Scientist: The target is a chalcone isomerase family protein from Pseudoalteromonas xiamenensis.

Its sequence is: MHRFISLFIFFSICVVHSAKAHSTGYESFKPVAGETTYRYLFWDVYSAQLFTPTGQYNPEDPLALLLTYKMTLKGKDIAERSIKEMRLQGLKDKSKQVAWGNTLKTIFPDVGDGDVLLGQKNADGSTSFYYNNNQIGFIDDADFTSWFFNIWLGQKTSEPALRAELLGLEGNKK

The starting minibinder is: NSVPQPGDTPRQRAIRARIRAVQLEGEPLWRRRWQLTGDQASEAERAEIARIHRQMLALTVELIRLDEELAA

Folding the sequences together gives this model.
């Protein structure tokens, strides 16, 4: 058990009150597949698990993607990599790249071994972000939500093996 | 591998600590490679990615040797 539940540092950008009492509903979601590890050679970066209301992935439904980090990463670097992954999948609009990149840099904290980042796609198409169970951000933009979760779940993901594991598509793998 | 186990001997604990140290050595290499890969990389950046990959492969060889030593 190598989870470190740190005392959370809550950075509010004055807009945080919009993300209040109706927290996630994630507690009632079902896992789509087991927990999987994102890894390169001998380096584990994070474990990941996808949850949905039904336990099946449907692009139109709410979801929660839970990442438990095993490596230290700077929040700014996670934000920049997120935008690069969207570019790799075909996001060409540079104003969105800049605006979303700046927003994610204000939301994402530095992470280390045992830290949890949760991204939740809400029913209304917005995205909520949580760090160690505390909400740290909210983006009310359905276009962002689609591009963001497609980093892991899109058919053009840079990590097709990770996508397959998150979705349970490689069912007899082991 | 690097995670201490109940009942580890002093030898096993030492090997696991070396595994952890090698993994930690590779983390900044992984981060730099991760920052550079996937987008249109310059010729200089491609050369840096190749150097990093060789360094990480060398660390991988050491990790394989340590895993074998741990299993013995």
């Amino acid at each position: 058990m190598h989870r470190f539940i740190s005392l959370f540092i809550f950075f509010s950008i004055c807009v945080v009150h919009s993300a209040k009492a109706h927290s996630t509903g994630y507690e009632s979601f079902k896992p789509v597949a087991g927990e999987t590890t994102y890894r390169y050679l001998f380096w584990d970066v994070y474990s990941a698990q996808l949850f949905t209301p039904t336990g099946q992935y449907n692009p139109e439904d709410p979801l929660a993607l839970l990442l438990t980090y095993k490596m230290t990463l700077k929040g700014k670097d996670i934000a920049e990599r997120s935008i690069k992954e969207m570019r790799l999948q075909g996001l060409k609009d540079k104003s969105k790249q800049v605006a979303w990149g700046n927003t994610l840099k204000t939301i994402f904290p530095d992470v280390g071994d045992g830290d949890v980042l949760l991204g939740q796609k809400n029913a209304d198409g917005s995205t909520s972000f949580y760090y160690n169970n505390n909400q740290i951000g909210f983006i009310d933009d359905a276009d962002f939500t689609s591009w963001f979760f497609n980093i892991w779940l899109g058919q053009k993901t840079s990590e097709p093996a990770l996508r397959a594991e998150l979705l349970g598509l490689e069912g007899n793998k082991k | 591998n690097s995670v201490p186990q109940p009942g580890d001997t002093p030898r096993q604990r030492a090997i696991r600590a070396r595994i952890r140290a090698v993994q930690l050595e590779g983390e900044p290499l992984w981060r730099r490679r991760w920052q550079l890969t996937g987008d249109q990389a310059s010729e200089a950046e491609r050369a840096e990615i190749a150097r990093i990959h060789r360094q990480m492969l060398a660390l991988t060889v050491e990790l394989i040797r340590l895993d074998e030593e741990l299993a013995a």

Colleague: All structures, and all verdicts on whether binding rises, falls or holds, are computed rather than measured.

Scientist: True or false: swapping the binder's Gln40 to Glu would favor binding.

Colleague: False; predicted binding is about the same. Neither side chain makes a lasting contact with the target from this loop position, so the new charge has no steady partner. The starting design remains the incumbent.

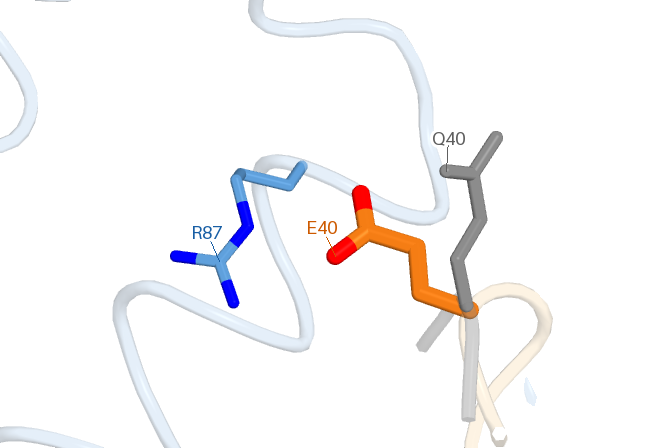
Gln40 to Glu near target Arg87, with the old side chain gray, the new one orange and the target blue. These views use one predicted model apiece and draw its polar contacts as dashes; the discussion ignores those that don't recur across predictions.

Scientist: Does the variant with Glu27 to Leu and Trp34 to Met show enhanced affinity over the incumbent?

Colleague: No, predicted affinity is greatly diminished. In the binder's first helix, Glu27 rests against target Met71, while Trp34 lies across target Leu73, Asp77, Ile78 and Arg81. The variant cannot be placed reliably on the target. Methionine may be too slender to replace that broad ring, but either swap could be responsible.

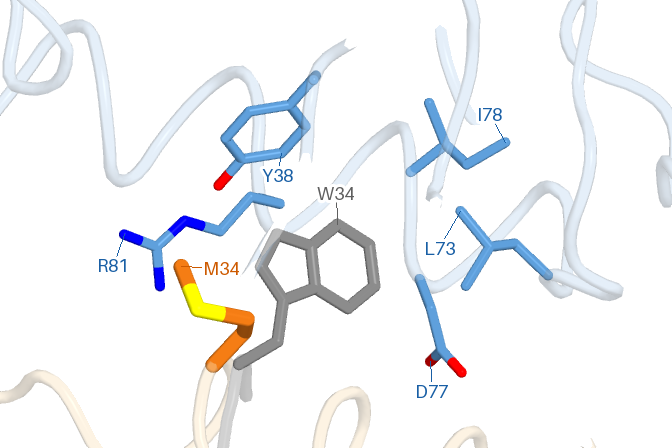
Trp34 to Met, overlaid on the incumbent's pose, with target Tyr38, Leu73, Asp77, Ile78 and Arg81.

Scientist: Before I put His53 to Asp on the order sheet, does it hurt binding?

Colleague: Yes, predicted binding suffers badly. His53, in the binder's second helix, hydrogen-bonds to target Tyr40, whereas aspartate finds no steady contact. Binder Arg33 also stops packing against that tyrosine, though binder Gln23 gains a hydrogen bond to the backbone of target Phe42. A short, negatively charged side chain seems poorly suited to the tyrosine's surroundings.

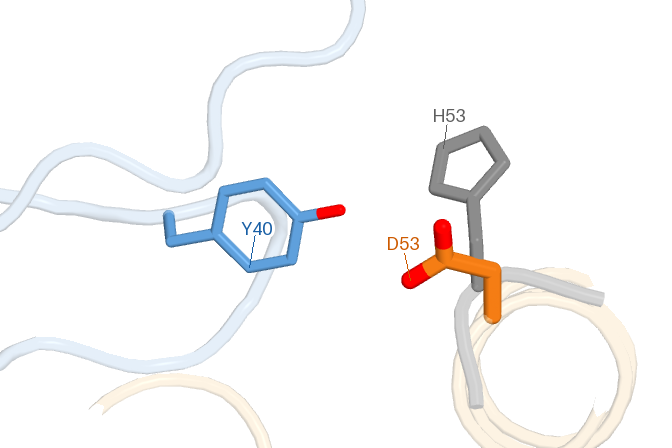
His53 to Asp beside target Tyr40.

Scientist: What would you expect Arg33 to Lys with Ile64 to Val to do to binding strength, if anything?

Colleague: Probably strengthen it, so both swaps enter the incumbent. In the first helix, Lys33 still lies against target Tyr40 but lacks arginine's hydrogen bond to it. In the second, the smaller Val64 keeps the contact with target Phe42. Binder Thr37 loses a backbone hydrogen bond to target Lys84. These contacts don't explain the gain, and neither swap can be credited alone.

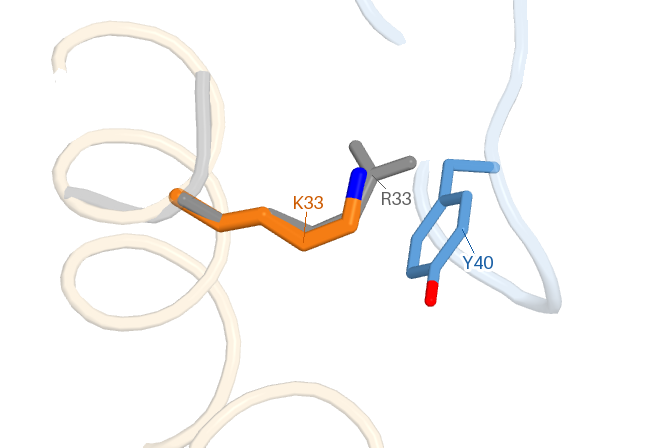
Arg33 to Lys beside target Tyr40.

Scientist: True or false: relative to this new incumbent, Trp34 to Tyr with Gln40 to Glu would favor binding.

Colleague: False; modelled binding hardly changes, and neither is kept. Tyr34 retains tryptophan's packing partners and the backbone hydrogen bond to target Arg81, although binder Arg31 loses touch with target Leu73. In this incumbent, Gln40 hydrogen-bonds to target Arg87, and glutamate makes that a salt bridge, with no net benefit for the pair.

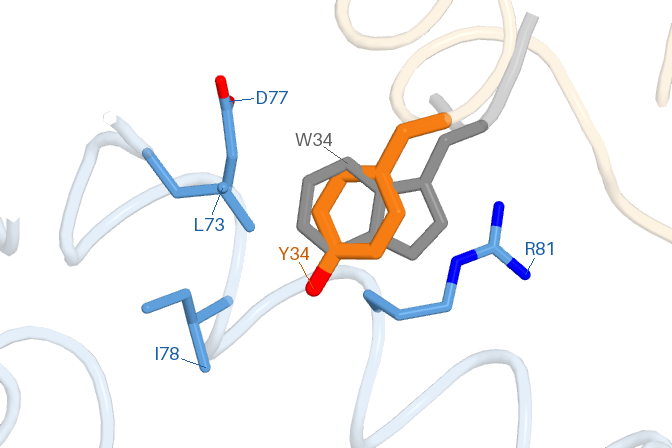
Trp34 to Tyr among target Leu73, Asp77, Ile78 and Arg81.

Scientist: Does Gly26 to Ala with Asp39 to Tyr enhance affinity?

Colleague: No, computed affinity falls sharply. Gly26, in the binder's first helix, just grazes target Trp43, and Asp39, in its loop, forms a salt bridge with target Arg87 and touches target Leu88. No dependable binding arrangement emerges for the variant. Crowding where the glycine sits, loss of the charge pair, or both could be the cause.

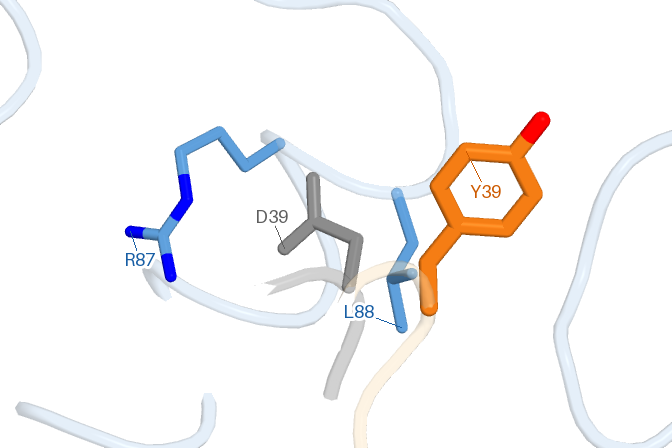
Asp39 to Tyr, overlaid on the incumbent's pose, with target Arg87 and Leu88.

Scientist: Before I order Leu63 to Phe, does it hurt binding?

Colleague: No, it's predicted to be essentially neutral, and the incumbent stands. From the second helix, Leu63 touches target Phe42 and Trp43, while phenylalanine touches only Phe42. Contact between the two phenyl rings may make up for the lost one.

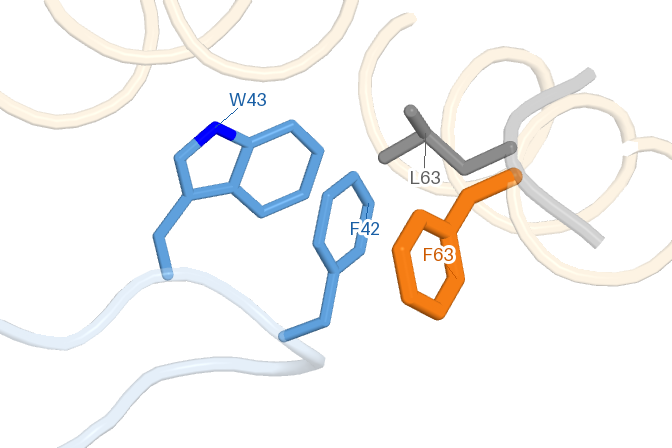
Leu63 to Phe beside target Phe42 and Trp43.

Scientist: What would you expect from Asp39 to Phe?

Colleague: Probably weaker binding. The ring keeps the contact with target Leu88 but cannot form the salt bridge to target Arg87. Since this step changes nothing else, it suggests that a negative charge is worth more here than extra hydrophobic surface.

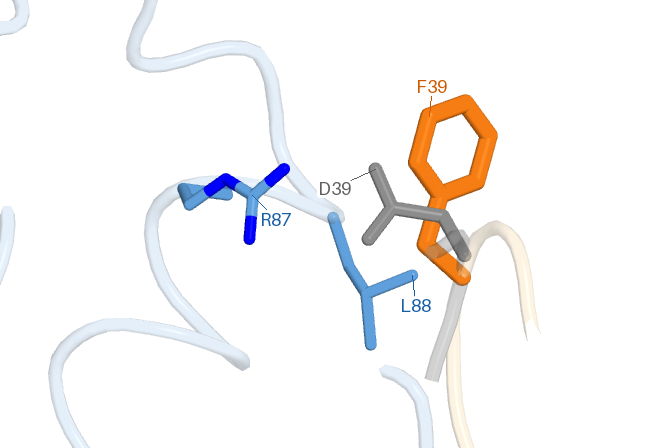
Asp39 to Phe beside target Arg87 and Leu88.

Scientist: True or false: Val22 to Leu with Leu36 to Asp would favor binding.

Colleague: False; the pair is predicted to disfavor it strongly. In the first helix, Val22 brushes target Trp43 and Leu36 brushes target Lys84, and neither replacement holds a contact. The binder shifts, bringing its Glu27 and Trp30 against target Trp43, with Trp30 also hydrogen-bonding to the backbone of target Tyr40.

Scientist: What does that shift give up?

Colleague: Binder Gln23 loses its backbone hydrogen bond to target Trp43, Glu27 leaves target Met71, and Arg31 leaves target Leu73. Lightly touching residues may help set the binder's position, though this step cannot separate the two swaps.

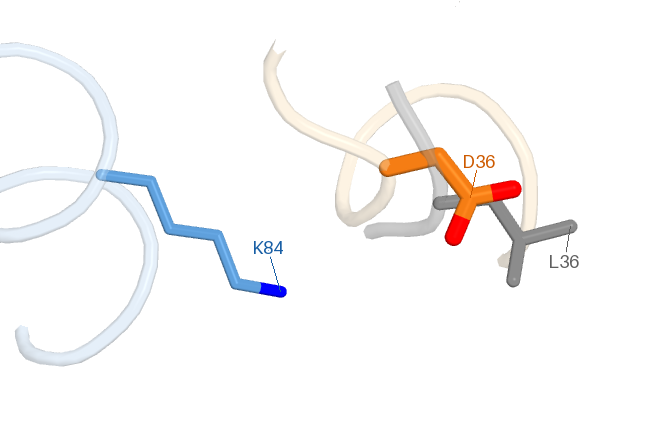
Leu36 to Asp near target Lys84.

Scientist: Does Trp34 to Tyr alone enhance affinity over the incumbent?

Colleague: No, predicted affinity is comparable, so tryptophan stays. Tyrosine again covers target Leu73, Asp77, Ile78 and Arg81, and binder Arg31 again loses its contact with that leucine. Either aromatic ring appears able to cover this mix of hydrophobic and charged side chains.

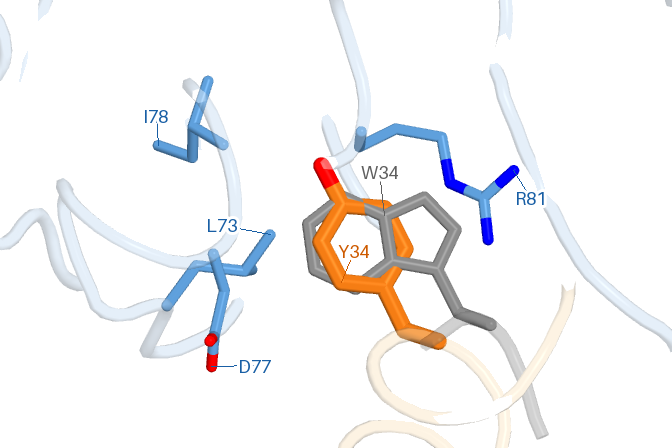
Trp34 to Tyr with target Leu73, Asp77, Ile78 and Arg81.

Scientist: Before Leu36 to Phe goes on the order sheet, does it hurt binding?

Colleague: Yes, modelled binding suffers severely. Leucine only skims target Lys84, yet with phenylalanine the binder has no trustworthy placement. So slight a contact doesn't explain the loss. Perhaps a rigid ring fits poorly where the first helix turns into the loop.

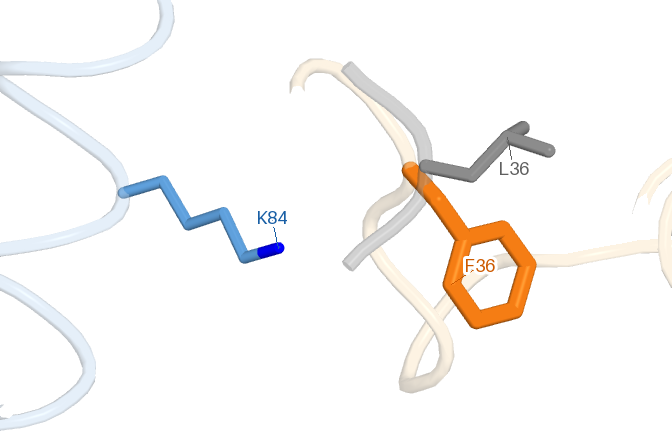
Leu36 to Phe near target Lys84.

Scientist: What would you expect Ala14 to Ile with Ala17 to Arg to do to binding?

Colleague: Probably nothing, and the alanines stay. Both positions lie in the first helix, away from the target, and neither the added bulk nor the added charge finds a partner there.

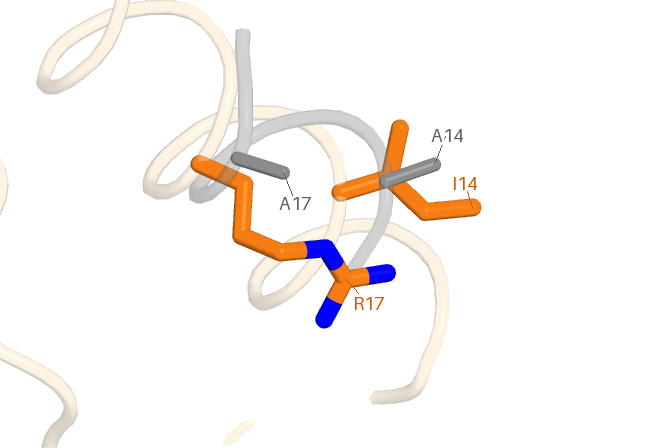
Ala14 to Ile and Ala17 to Arg, with no target residue near enough to draw.

Scientist: True or false: Arg31 to Lys with Leu36 to Ile would favor binding.

Colleague: False; predicted binding weakens. Arg31, in the first helix, hydrogen-bonds to the backbone of target Thr72 and packs against that residue and target Leu73. Lysine keeps the bond and the leucine contact, but leans on target Met71 instead of Thr72. Ile36, like leucine, only grazes target Lys84. Altered packing or isoleucine's lower preference for helices might matter, but the cause isn't isolated.

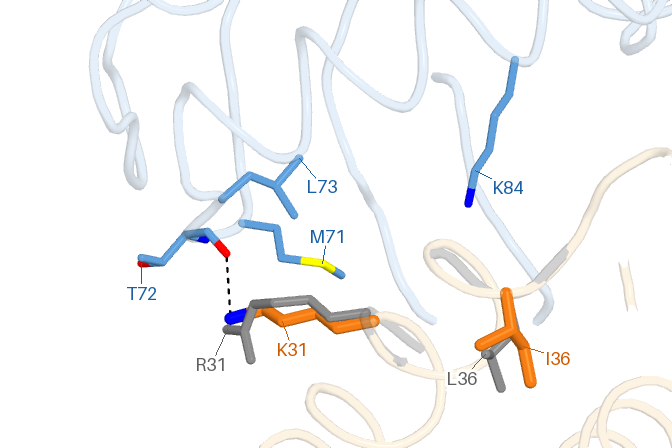
Arg31 to Lys and Leu36 to Ile with target Met71, Thr72, Leu73 and Lys84.

Scientist: Does the variant with Gly26 to Trp and Gln35 to Arg show enhanced affinity?

Colleague: No, expected affinity is much diminished. Gln35, late in the first helix, packs against and hydrogen-bonds to target Asp77, and has a backbone hydrogen bond to target Lys84. Arginine could in principle pair with that aspartate, but the variant yields no convincing complex. Both steps that replace binder Gly26 fare very poorly, which hints at little room beside target Trp43, though each includes a second swap.

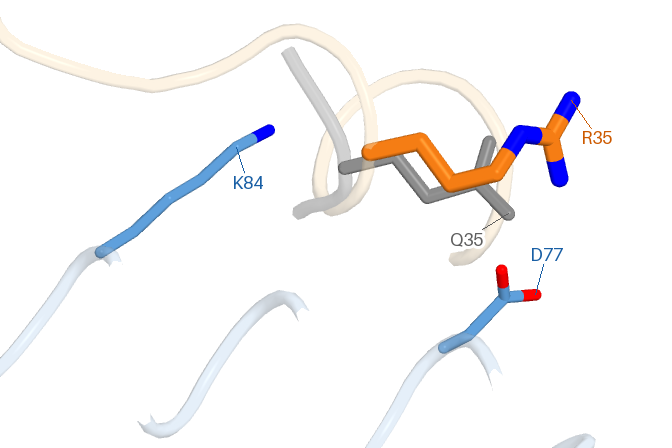
Gln35 to Arg near target Asp77 and Lys84.

Scientist: Before I order Thr60 to Ser, tell me: does it hurt binding?

Colleague: No, it's actually predicted to help, and Ser60 joins the incumbent. Both side chains sit against target Phe42 from the second helix, so the contacts don't reveal why. Dropping a methyl group may let the helix settle more comfortably against the ring.

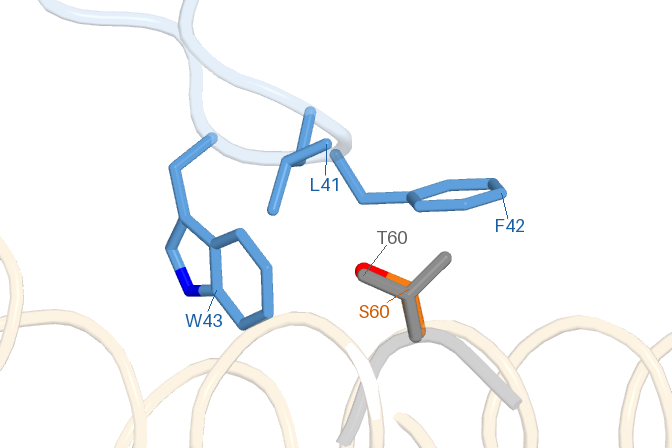
Thr60 to Ser beside target Leu41, Phe42 and Trp43.

Scientist: What would you expect Gln35 to Leu to do to this incumbent's binding?

Colleague: Probably nothing, so glutamine stays. Leucine gives up the hydrogen bond to target Asp77 but still packs against it, and the backbone bond to target Lys84 survives. The side-chain hydrogen bond therefore looks dispensable.

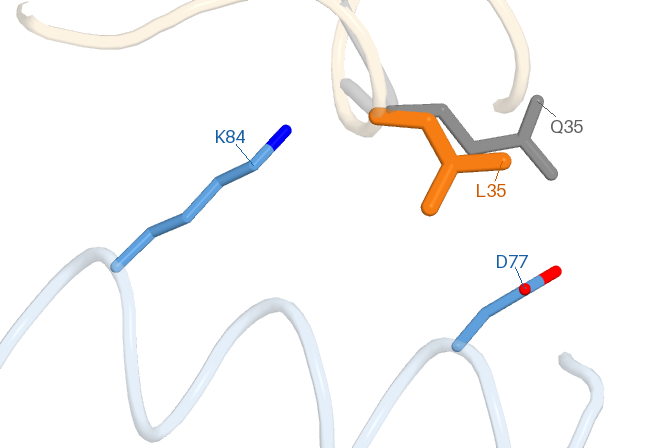
Gln35 to Leu beside target Asp77 and Lys84.

Scientist: True or false: His53 to Arg would favor binding.

Colleague: False; computed binding is about level, and histidine stays. Arginine makes only glancing contact with target Tyr40, without histidine's hydrogen bond. Losing that bond is thus unlikely to be the whole explanation for aspartate's large penalty here, and its charge or short reach seems a likelier cause.

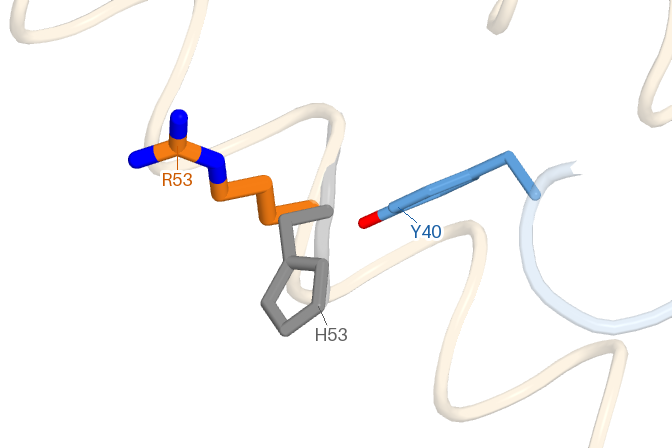
His53 to Arg beside target Tyr40.

Scientist: Does combining Gln35 to Leu with Gln40 to Glu enhance affinity?

Colleague: No, predicted affinity is comparable, and neither is carried forward. Leu35 again keeps the packing on target Asp77 without the hydrogen bond, while Glu40 turns a hydrogen bond with target Arg87 into a salt bridge. The cost of drawing a charge away from water may offset the added attraction.

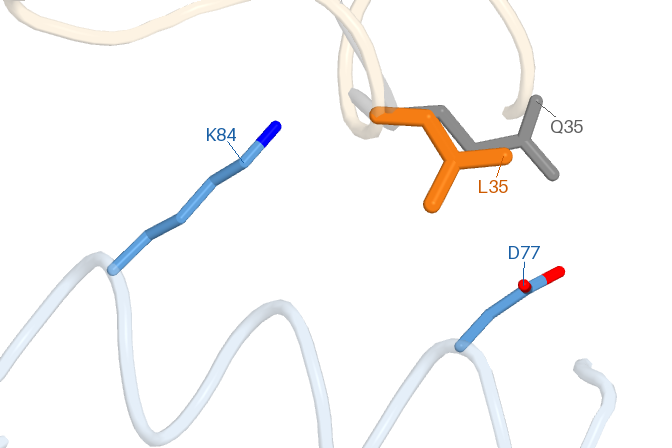
Gln35 to Leu with target Asp77 and Lys84.

Scientist: Which design comes out best overall?

Colleague: The one carrying Arg33 to Lys, Thr60 to Ser and Ile64 to Val. It is predicted to bind far better than the start, and its interface is modelled with confidence.

Its sequence is: NSVPQPGDTPRQRAIRARIRAVQLEGEPLWRRKWQLTGDQASEAERAEIARIHRQMLALSVELVRLDEELAA

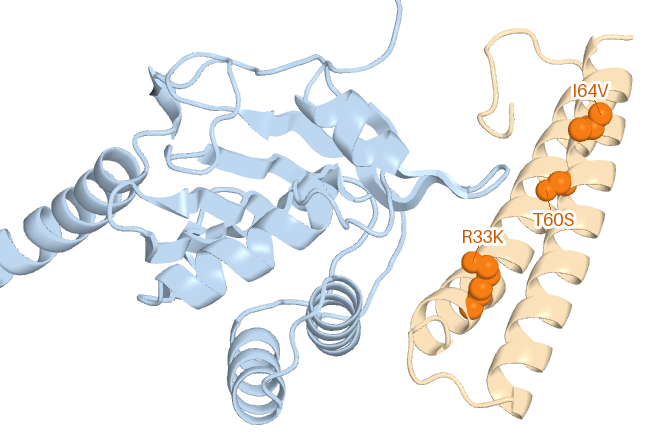
The whole final complex, with the target pale blue, the binder pale orange and the changed side chains Lys33, Ser60 and Val64 as orange spheres.

Scientist: So what does this target want from a binder?

Colleague: The predictions favor two helices covering its aromatic and hydrophobic side chains, joined by a loop that meets its positive charges. On the first helix, binder Trp30 spans target Tyr40, Val45, Met71 and Leu73, and binder Arg31 bonds to the backbone of target Thr72. Position 34 suits an aromatic ring, tryptophan or tyrosine, while position 35 accepts glutamine or leucine. In the loop, Asp39 is favored opposite target Arg87, but another acid at position 40 adds nothing evident.

The second helix covers target Tyr40 through Trp43, using Met56, Leu57, Leu59 and Leu63 for hydrophobic packing, with phenylalanine tolerated at 63. Histidine or arginine serves at binder position 53, and serine is preferred to threonine at 60. Binder Lys33 and Val64 are favored as a pair.

The predictions argue against aspartate at binder position 53 and phenylalanine at 36 or 39. Keeping Leu36 looks prudent, since every variant that replaces it fares worse. The same caution applies to binder Val22, Gly26 and Glu27, though the evidence there comes only from paired swaps.